The target is the ribonuclease P protein component from Campylobacter.

Target sequence: MAKYARIRLNAEFSTIYKNAKKWHCEHASVYFLANENELKFAPVASKKIGNAIKRNKAKRRLRAVFASLYPKLKNGSYIITAKQSLISAPFSDLSKNLIWSISKIGAFK

Starting nanobody (VHH), numbered sequentially along the chain: QVQLQESGGGLVQPGGSLRLSCAASGFTSDIAITSWVRQAPGEGREWVSDIIDDPGFIFYADSVKGRFTIARDNVKNTLYLLMDSLKSDDTAVYYCARWTFGLDGDKVTVEEHWGQGTQVTVSS

In silico complex, binder last:
């Protein structure tokens, strides 16, 4: 079965940002909107991160950590936004940030 | 008893190769990350490579990408760092470090473990 789906539509992003539980850490912010029927994910890196190479690096790092976490997560939509410090952070620090955020918003199974 | 032990360091000429080993024991966790971290004299620590145990994603610092490779032997519980095309800038103590995250619902336990380090010296 598929691991999770991508969040694609601007309307989906708007709904999640408006209604999600959220937590902000040093390297990333996590937005979670519960939905028992699906698991969806989008990594987000704004122009504040830097050029396209840096933004793509940030997204790859978020996807890797999310892939380790998704089997333990409640269903719903997750937007995870990179802060500038993410691209140079050790994966241990990024994982601490995401796991802590998910715990604080109550999104572990 | 969680333990990490590095080995395989030594003196090598520029362009040479080494294989570092990190033997691990006593770990149980829901999520784990293992890293090779190096520290040159008088400098801060530099994360060289990471492996996220499940599903096994591997990442390298730009400074070593294309020259260093992680390999894992799950039977021996050993992580290797294969270093090729070594440069004088690679001279450092190399540490194996591991972060484990235990999950019980929303209750999270974090443990951090470091080996003792192994010296790599690249000189002509």
């Amino acid at each position: 079965m598929a691991k999770y789906a991508r969040i694609r539509l601007n309307a989906e992003f708007s709904t999640i940002y408006k209604n999600a539980k959220k937590w902000h850490c040093e390297h990333a912010s996590v937005y979670f909107l519960a939905n028992e029927n699906e698991l969806k994910f989008a990594p987000v890196a704004s122009k504040k991160i830097g050029n396209a190479i840096k933004r793509n690096k940030a997204k790859r790092r978020l996807r890797a950590v999310f892939a380790s976490l998704y089997p333990k997560l409640k269903n719903g939509s997750y937007i995870i936004t990179a802060k500038q410090s993410l691209i140079s952070a050790p994966f241990s620090d990024l994982s601490k940030n995401l796991i802590w955020s998910i715990s604080k918003i109550g999104a572990f199974k | 008893q969680v333990q990490l032990q590095e080995s395989g360091g030594g003196l090598v000429q520029p362009g040479g190769s080494l294989r570092l080993s990190c033997a691990a024991s006593g770990f149980t966790s829901d999520i784990a990350i293992t890293s090779w971290v190096r520290q040159a004299p008088g400098e801060g620590r530099e994360w060289v490579s990471d492996i996220i145990d499940d599903p096994g994603f591997i990442f390298y610092a730009d400074s070593v990408k294309g020259r260093f490779t992680i390999a894992r032997d799950n039977v021996k519980n050993t992580l290797y760092l294969l270093m090729d095309s070594l440069k004088s800038d690679d001279t450092a103590v190399y540490y194996c470090a591991r972060w484990t995250f235990g999950l019980d619902g929303d209750k999270v336990t974090v443990e951090e473990h470091w080996g003792q380090g192994t010296q790599v010296t690249v000189s002509s």

All structures and binding effects here come from computation, not measurement.

Against the target, the W99L mutant is predicted to perform worse than the starting design. The binder's W99, in CDR3, rests against target S92, and with leucine there the complex has no reliable modelled arrangement. Leucine may be the wrong shape for this spot, though the old contact does not show why.

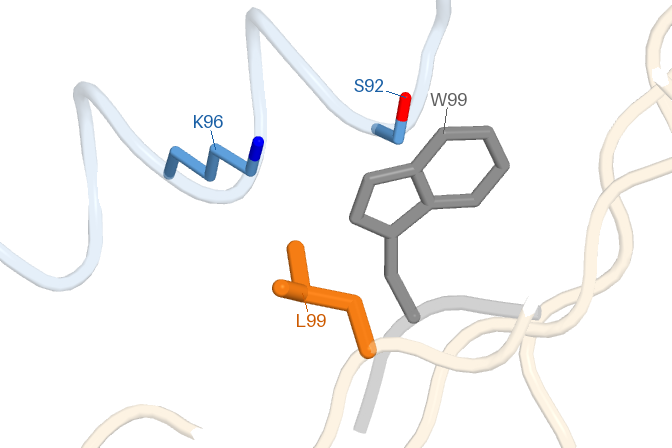
W99L near target S92 and K96, with the old side chain in gray, the new one in orange and target residues in blue. Each close-up shows one of several predicted models, with close polar atoms joined by dashes; some don't hold up in repeat predictions, and the text doesn't count them.

The next substitution is G105E, and the computed verdict is destabilizing for binding. This CDR3 glycine only grazes target F108 and K109, and the mutant cannot be placed with confidence. Glutamate could in principle pair with the lysine, but the loop may depend on glycine's small size or backbone freedom.

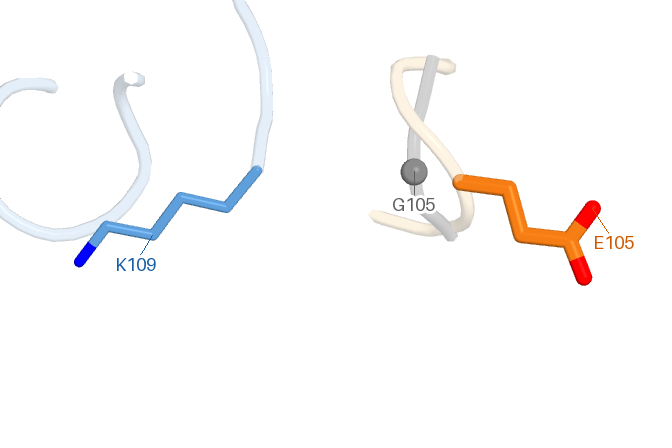
G105E laid onto the earlier design's pose, beside target K109.

Predicted binding with D30S worsens. D30 in CDR1 lies against target K72, while the serine mutant has no dependable pose. No salt bridge is modelled for the aspartate, but its negative charge may still be useful so close to a lysine.

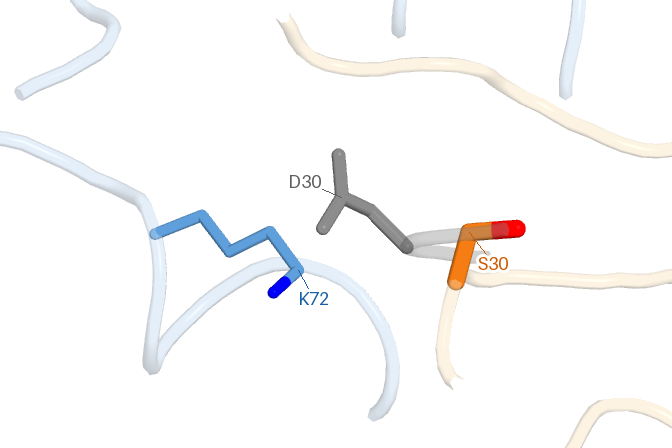
D30S superimposed on the earlier design's pose, with target K72.

I52S is expected to disfavor complex formation. I52 in CDR2 contacts target A64, V65 and F91, a nonpolar patch on the helices. Small, polar serine would probably leave that patch poorly covered, and the mutant's placement is uncertain.

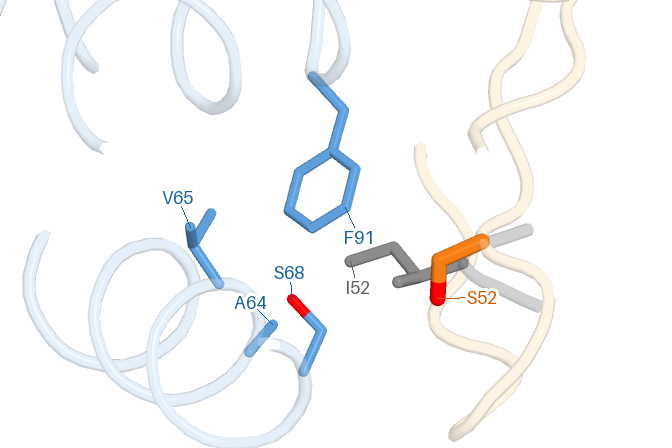
I52S among target A64, V65, S68 and F91.

In the calculation, L103M appears to compromise binding. L103 in CDR3 sits against target K72 and F108, and no trustworthy pose emerges with methionine. Both side chains are hydrophobic, which suggests that leucine's compact, branched shape matters too.

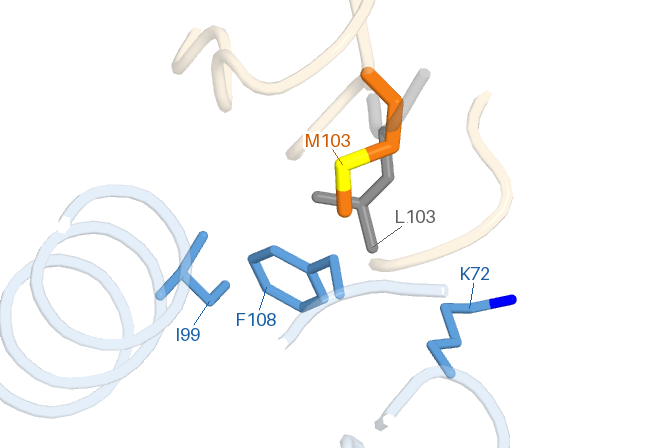
L103M laid onto the earlier design's pose, with target K72, I99 and F108.

The F59V mutant is predicted to engage the target less strongly than the best design so far, still the starting one. The ring of F59 in CDR2 meets target A64 and F91. Valine is also nonpolar but may be too short to span them, and the modelled complex is left poorly defined.

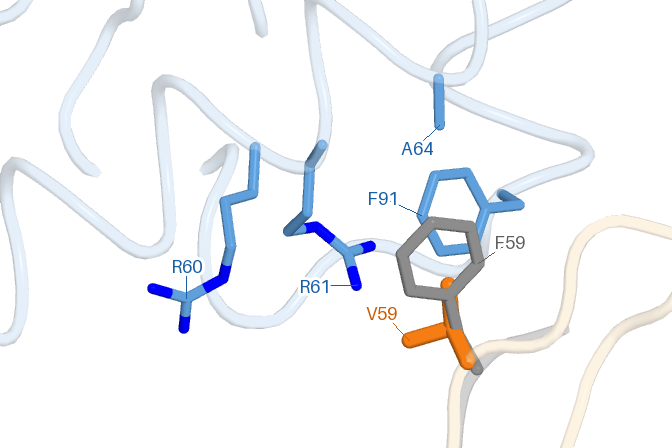
F59V overlaid on the earlier design's pose, with target R60, R61, A64 and F91.

Against the target, the modelled F57S mutant performs worse than the best design so far. F57 in CDR2 covers target A64 and A67, whose small side chains let a ring approach the helix closely. Serine presumably gives up that hydrophobic cover, and no convincing pose results.

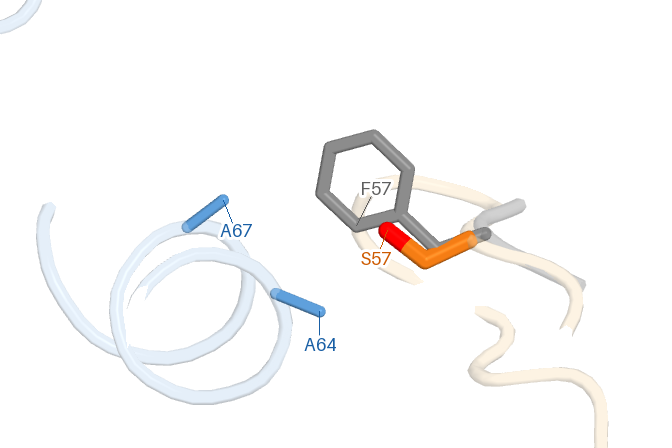
F57S laid onto the earlier design's pose, with target A64 and A67.

For F101A, the computed verdict is destabilizing for binding. F101 in CDR3 lies along a target helix at S95, K96 and I99. A methyl group in place of the ring probably leaves a gap there, although the mutant's pose is too uncertain to show it.

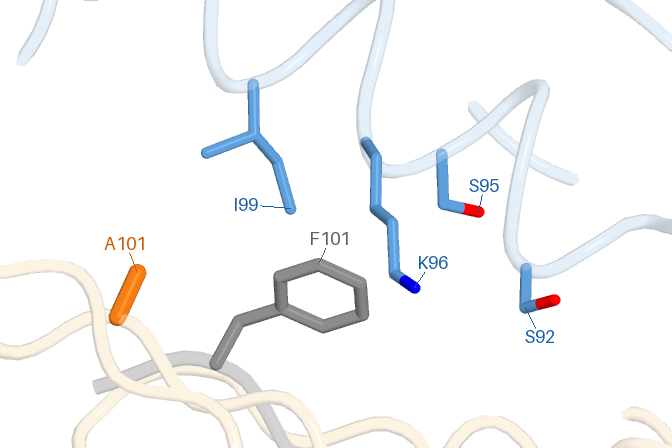
F101A with target S92, S95, K96 and I99.

Predicted binding with G105Y worsens. The light contact of this CDR3 glycine with target F108 and K109 gives way to an unreliable pose. Since an acidic and an aromatic side chain both fare worse, losing glycine itself may be the problem.

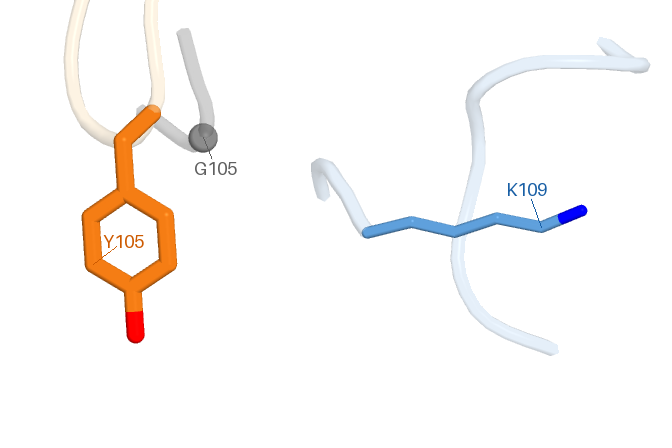
G105Y superimposed on the earlier design's pose, beside target K109.

D106R is expected to disfavor complex formation. D106 in CDR3 nestles against target S103 and G106, makes a backbone hydrogen bond to S103 and hydrogen bonds to the backbone of target F108. The arginine mutant has no well-defined pose. A long, positive side chain is probably a poor stand-in for a short hydrogen bond acceptor, especially on a lysine-rich surface.

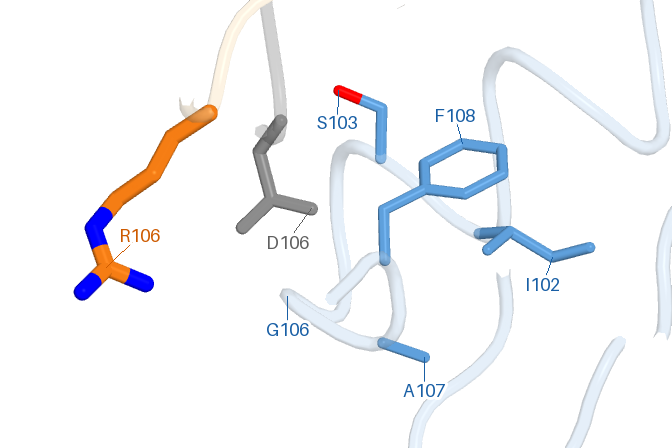
D106R with target I102, S103, G106, A107 and F108.

As modelled, I33F appears to compromise binding. I33 in CDR1 touches target F91, whereas the mutant cannot be positioned reliably. Aromatic rings can pair well, but the larger side chain may simply lack room here.

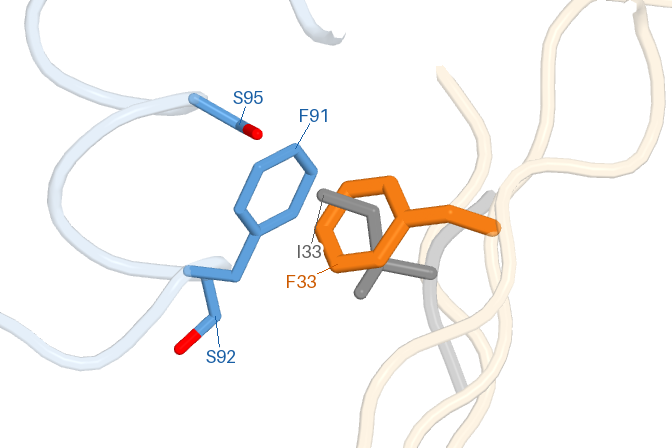
I33F with target F91, S92 and S95.

The W99V mutant is predicted to engage the target more strongly than the best design so far, and the substitution is carried forward. Valine keeps this CDR3 position's contact with target S92. Elsewhere, binder I33 gains contact with S92, and binder E112 forms a salt bridge with target K96. Removing the bulky indole may let these neighbours settle closer. Smaller size cannot be the whole reason, since leucine fares worse than tryptophan, so valine's short, beta-branched shape probably matters.

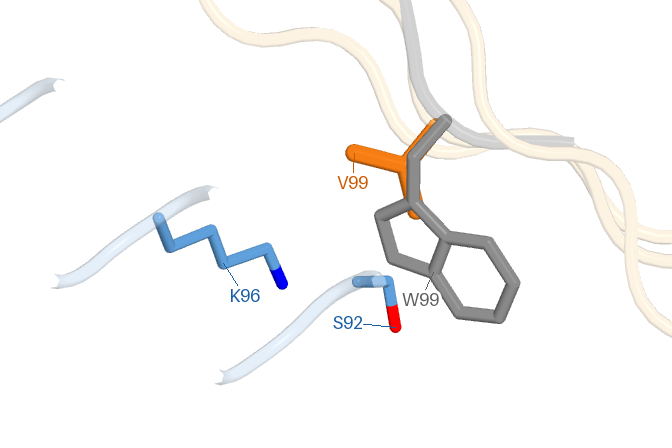
W99V with target S92 and K96.

Against the target, the I58T mutant is predicted to perform worse than the best design so far, which now carries W99V. I58 in CDR2 has no consistent contact with the target, and the threonine mutant's placement is doubtful. The contacts do not explain this result, though isoleucine might support the segment that presents binder F57 and F59.

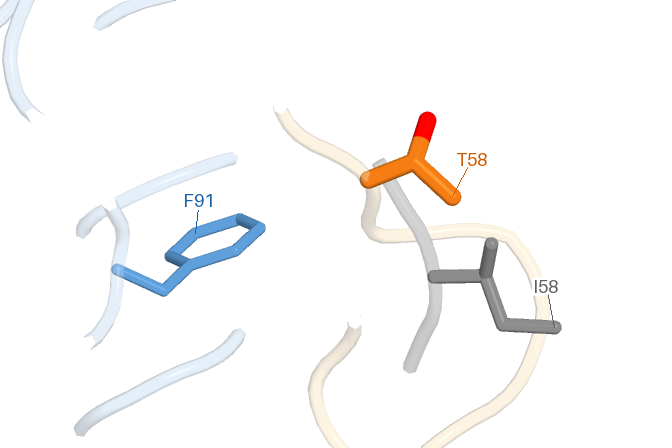
I58T with target F91.

For I33V, the computed verdict is stabilizing for binding, and it joins W99V in the best design so far. The shorter CDR1 side chain still touches target F91 and S92. Binder D50 gains a hydrogen bond to the backbone of target S92, binder F57 reaches target F91, and binder I31 picks up a contact with target I99 also seen in the starting design. Binder P55 loses touch with target A67. Taken with I33F, this suggests a tight space where less bulk lets the surrounding residues seat better.

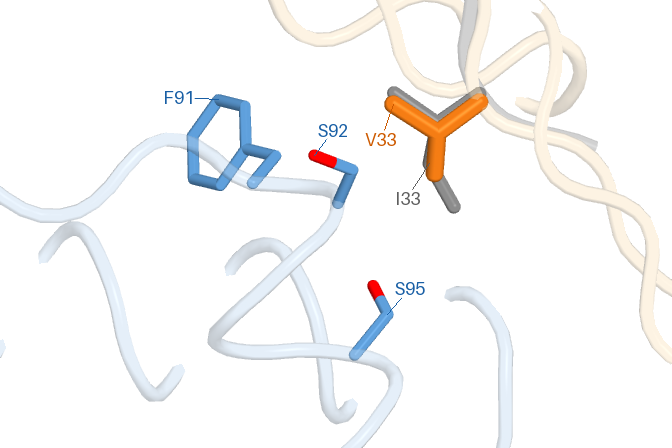
I33V with target F91, S92 and S95.

Predicted binding with L103Y worsens sharply against the best design so far. The CDR3 leucine still leans on target K72 and F108, and the tyrosine mutant yields no credible pose. Together with L103M, this points to a site suited to leucine's shape, where a larger ring with a polar tip may be hard to fit.

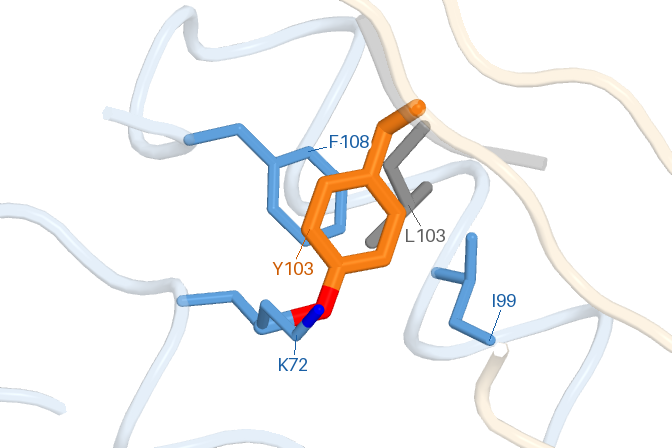
L103Y with target K72, I99 and F108.

I31F is expected to favor complex formation, and it is kept alongside I33V/W99V. In CDR1, isoleucine contacts target L69, K72 and I99. Phenylalanine retains L69 and I99, leaves K72 and adds target S68 and S95, so the broader ring plausibly bridges the neighbouring helices more fully. CDR2 contacts shift too: binder D54 gains a backbone hydrogen bond to target S68, binder F59 meets target R60, and binder I52 regains target A64. Binder D50 gives up its contact with target P90 and its hydrogen bonds to the backbone of target F91 and S92, losses that the gains apparently outweigh.

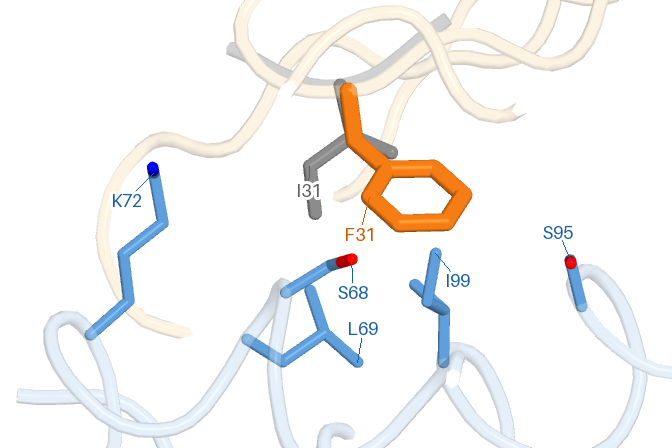
I31F with target S68, L69, K72, S95 and I99.

Made again on the I31F/I33V/W99V design, G105Y appears to compromise predicted binding severely. Where the CDR3 glycine only brushes target F108 and K109, tyrosine settles against K109. However, binder L103 loses its contact with target K72, and binder D106 no longer presses against target S103. The new contact seems to come at the cost of how the rest of the loop sits, and glycine stays.

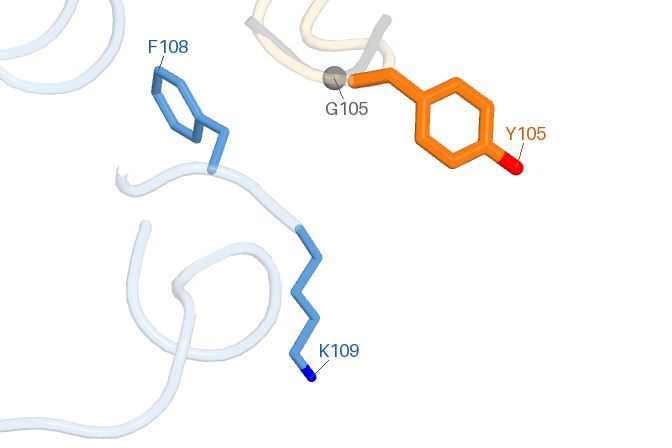
G105Y with target F108 and K109.

The best design overall is I31F/I33V/W99V. Its predicted binding is far better than that of the starting design, and its interface is modelled with confidence.

Final sequence: QVQLQESGGGLVQPGGSLRLSCAASGFTSDFAVTSWVRQAPGEGREWVSDIIDDPGFIFYADSVKGRFTIARDNVKNTLYLLMDSLKSDDTAVYYCARVTFGLDGDKVTVEEHWGQGTQVTVSS

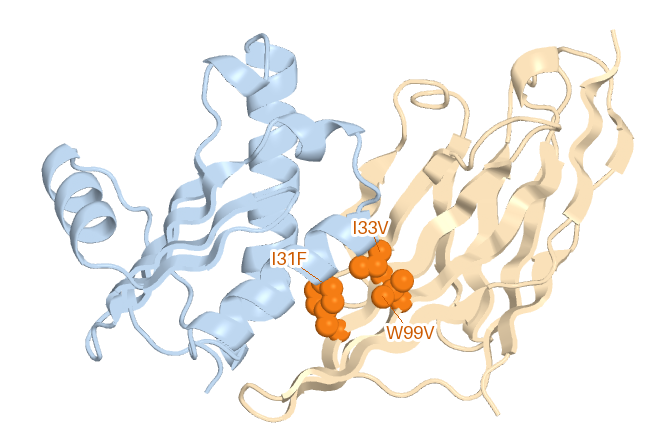
The whole final complex, with the target in pale blue, the binder in pale orange and the side chains that differ from the start as orange spheres.

Against this target, the predictions favor a binder that covers the helical face with closely fitted hydrophobic side chains. Aromatic rings suit binder position 31, across target S68, L69, S95 and I99, and position 101, along target S95, K96 and I99. In CDR2, binder I52, F57 and F59 supply nonpolar bulk over the patch around target A64, A67 and F91. Near target F91 and S92, compact valine is favored at binder positions 33 and 99, while leucine is preferred at 103, against target K72 and F108.

Around that core, the predictions favor acidic binder residues: D30 beside target K72, D106 hydrogen bonding to target S103 and F108, and E112 paired with target K96, though E112 is never itself varied. They also favor keeping binder G105 and I58, despite their having little direct contact. They argue against shrinking binder positions 52, 57, 59 or 101, and against phenylalanine at 33, leucine at 99, methionine or tyrosine at 103, glutamate or tyrosine at 105, and arginine at 106.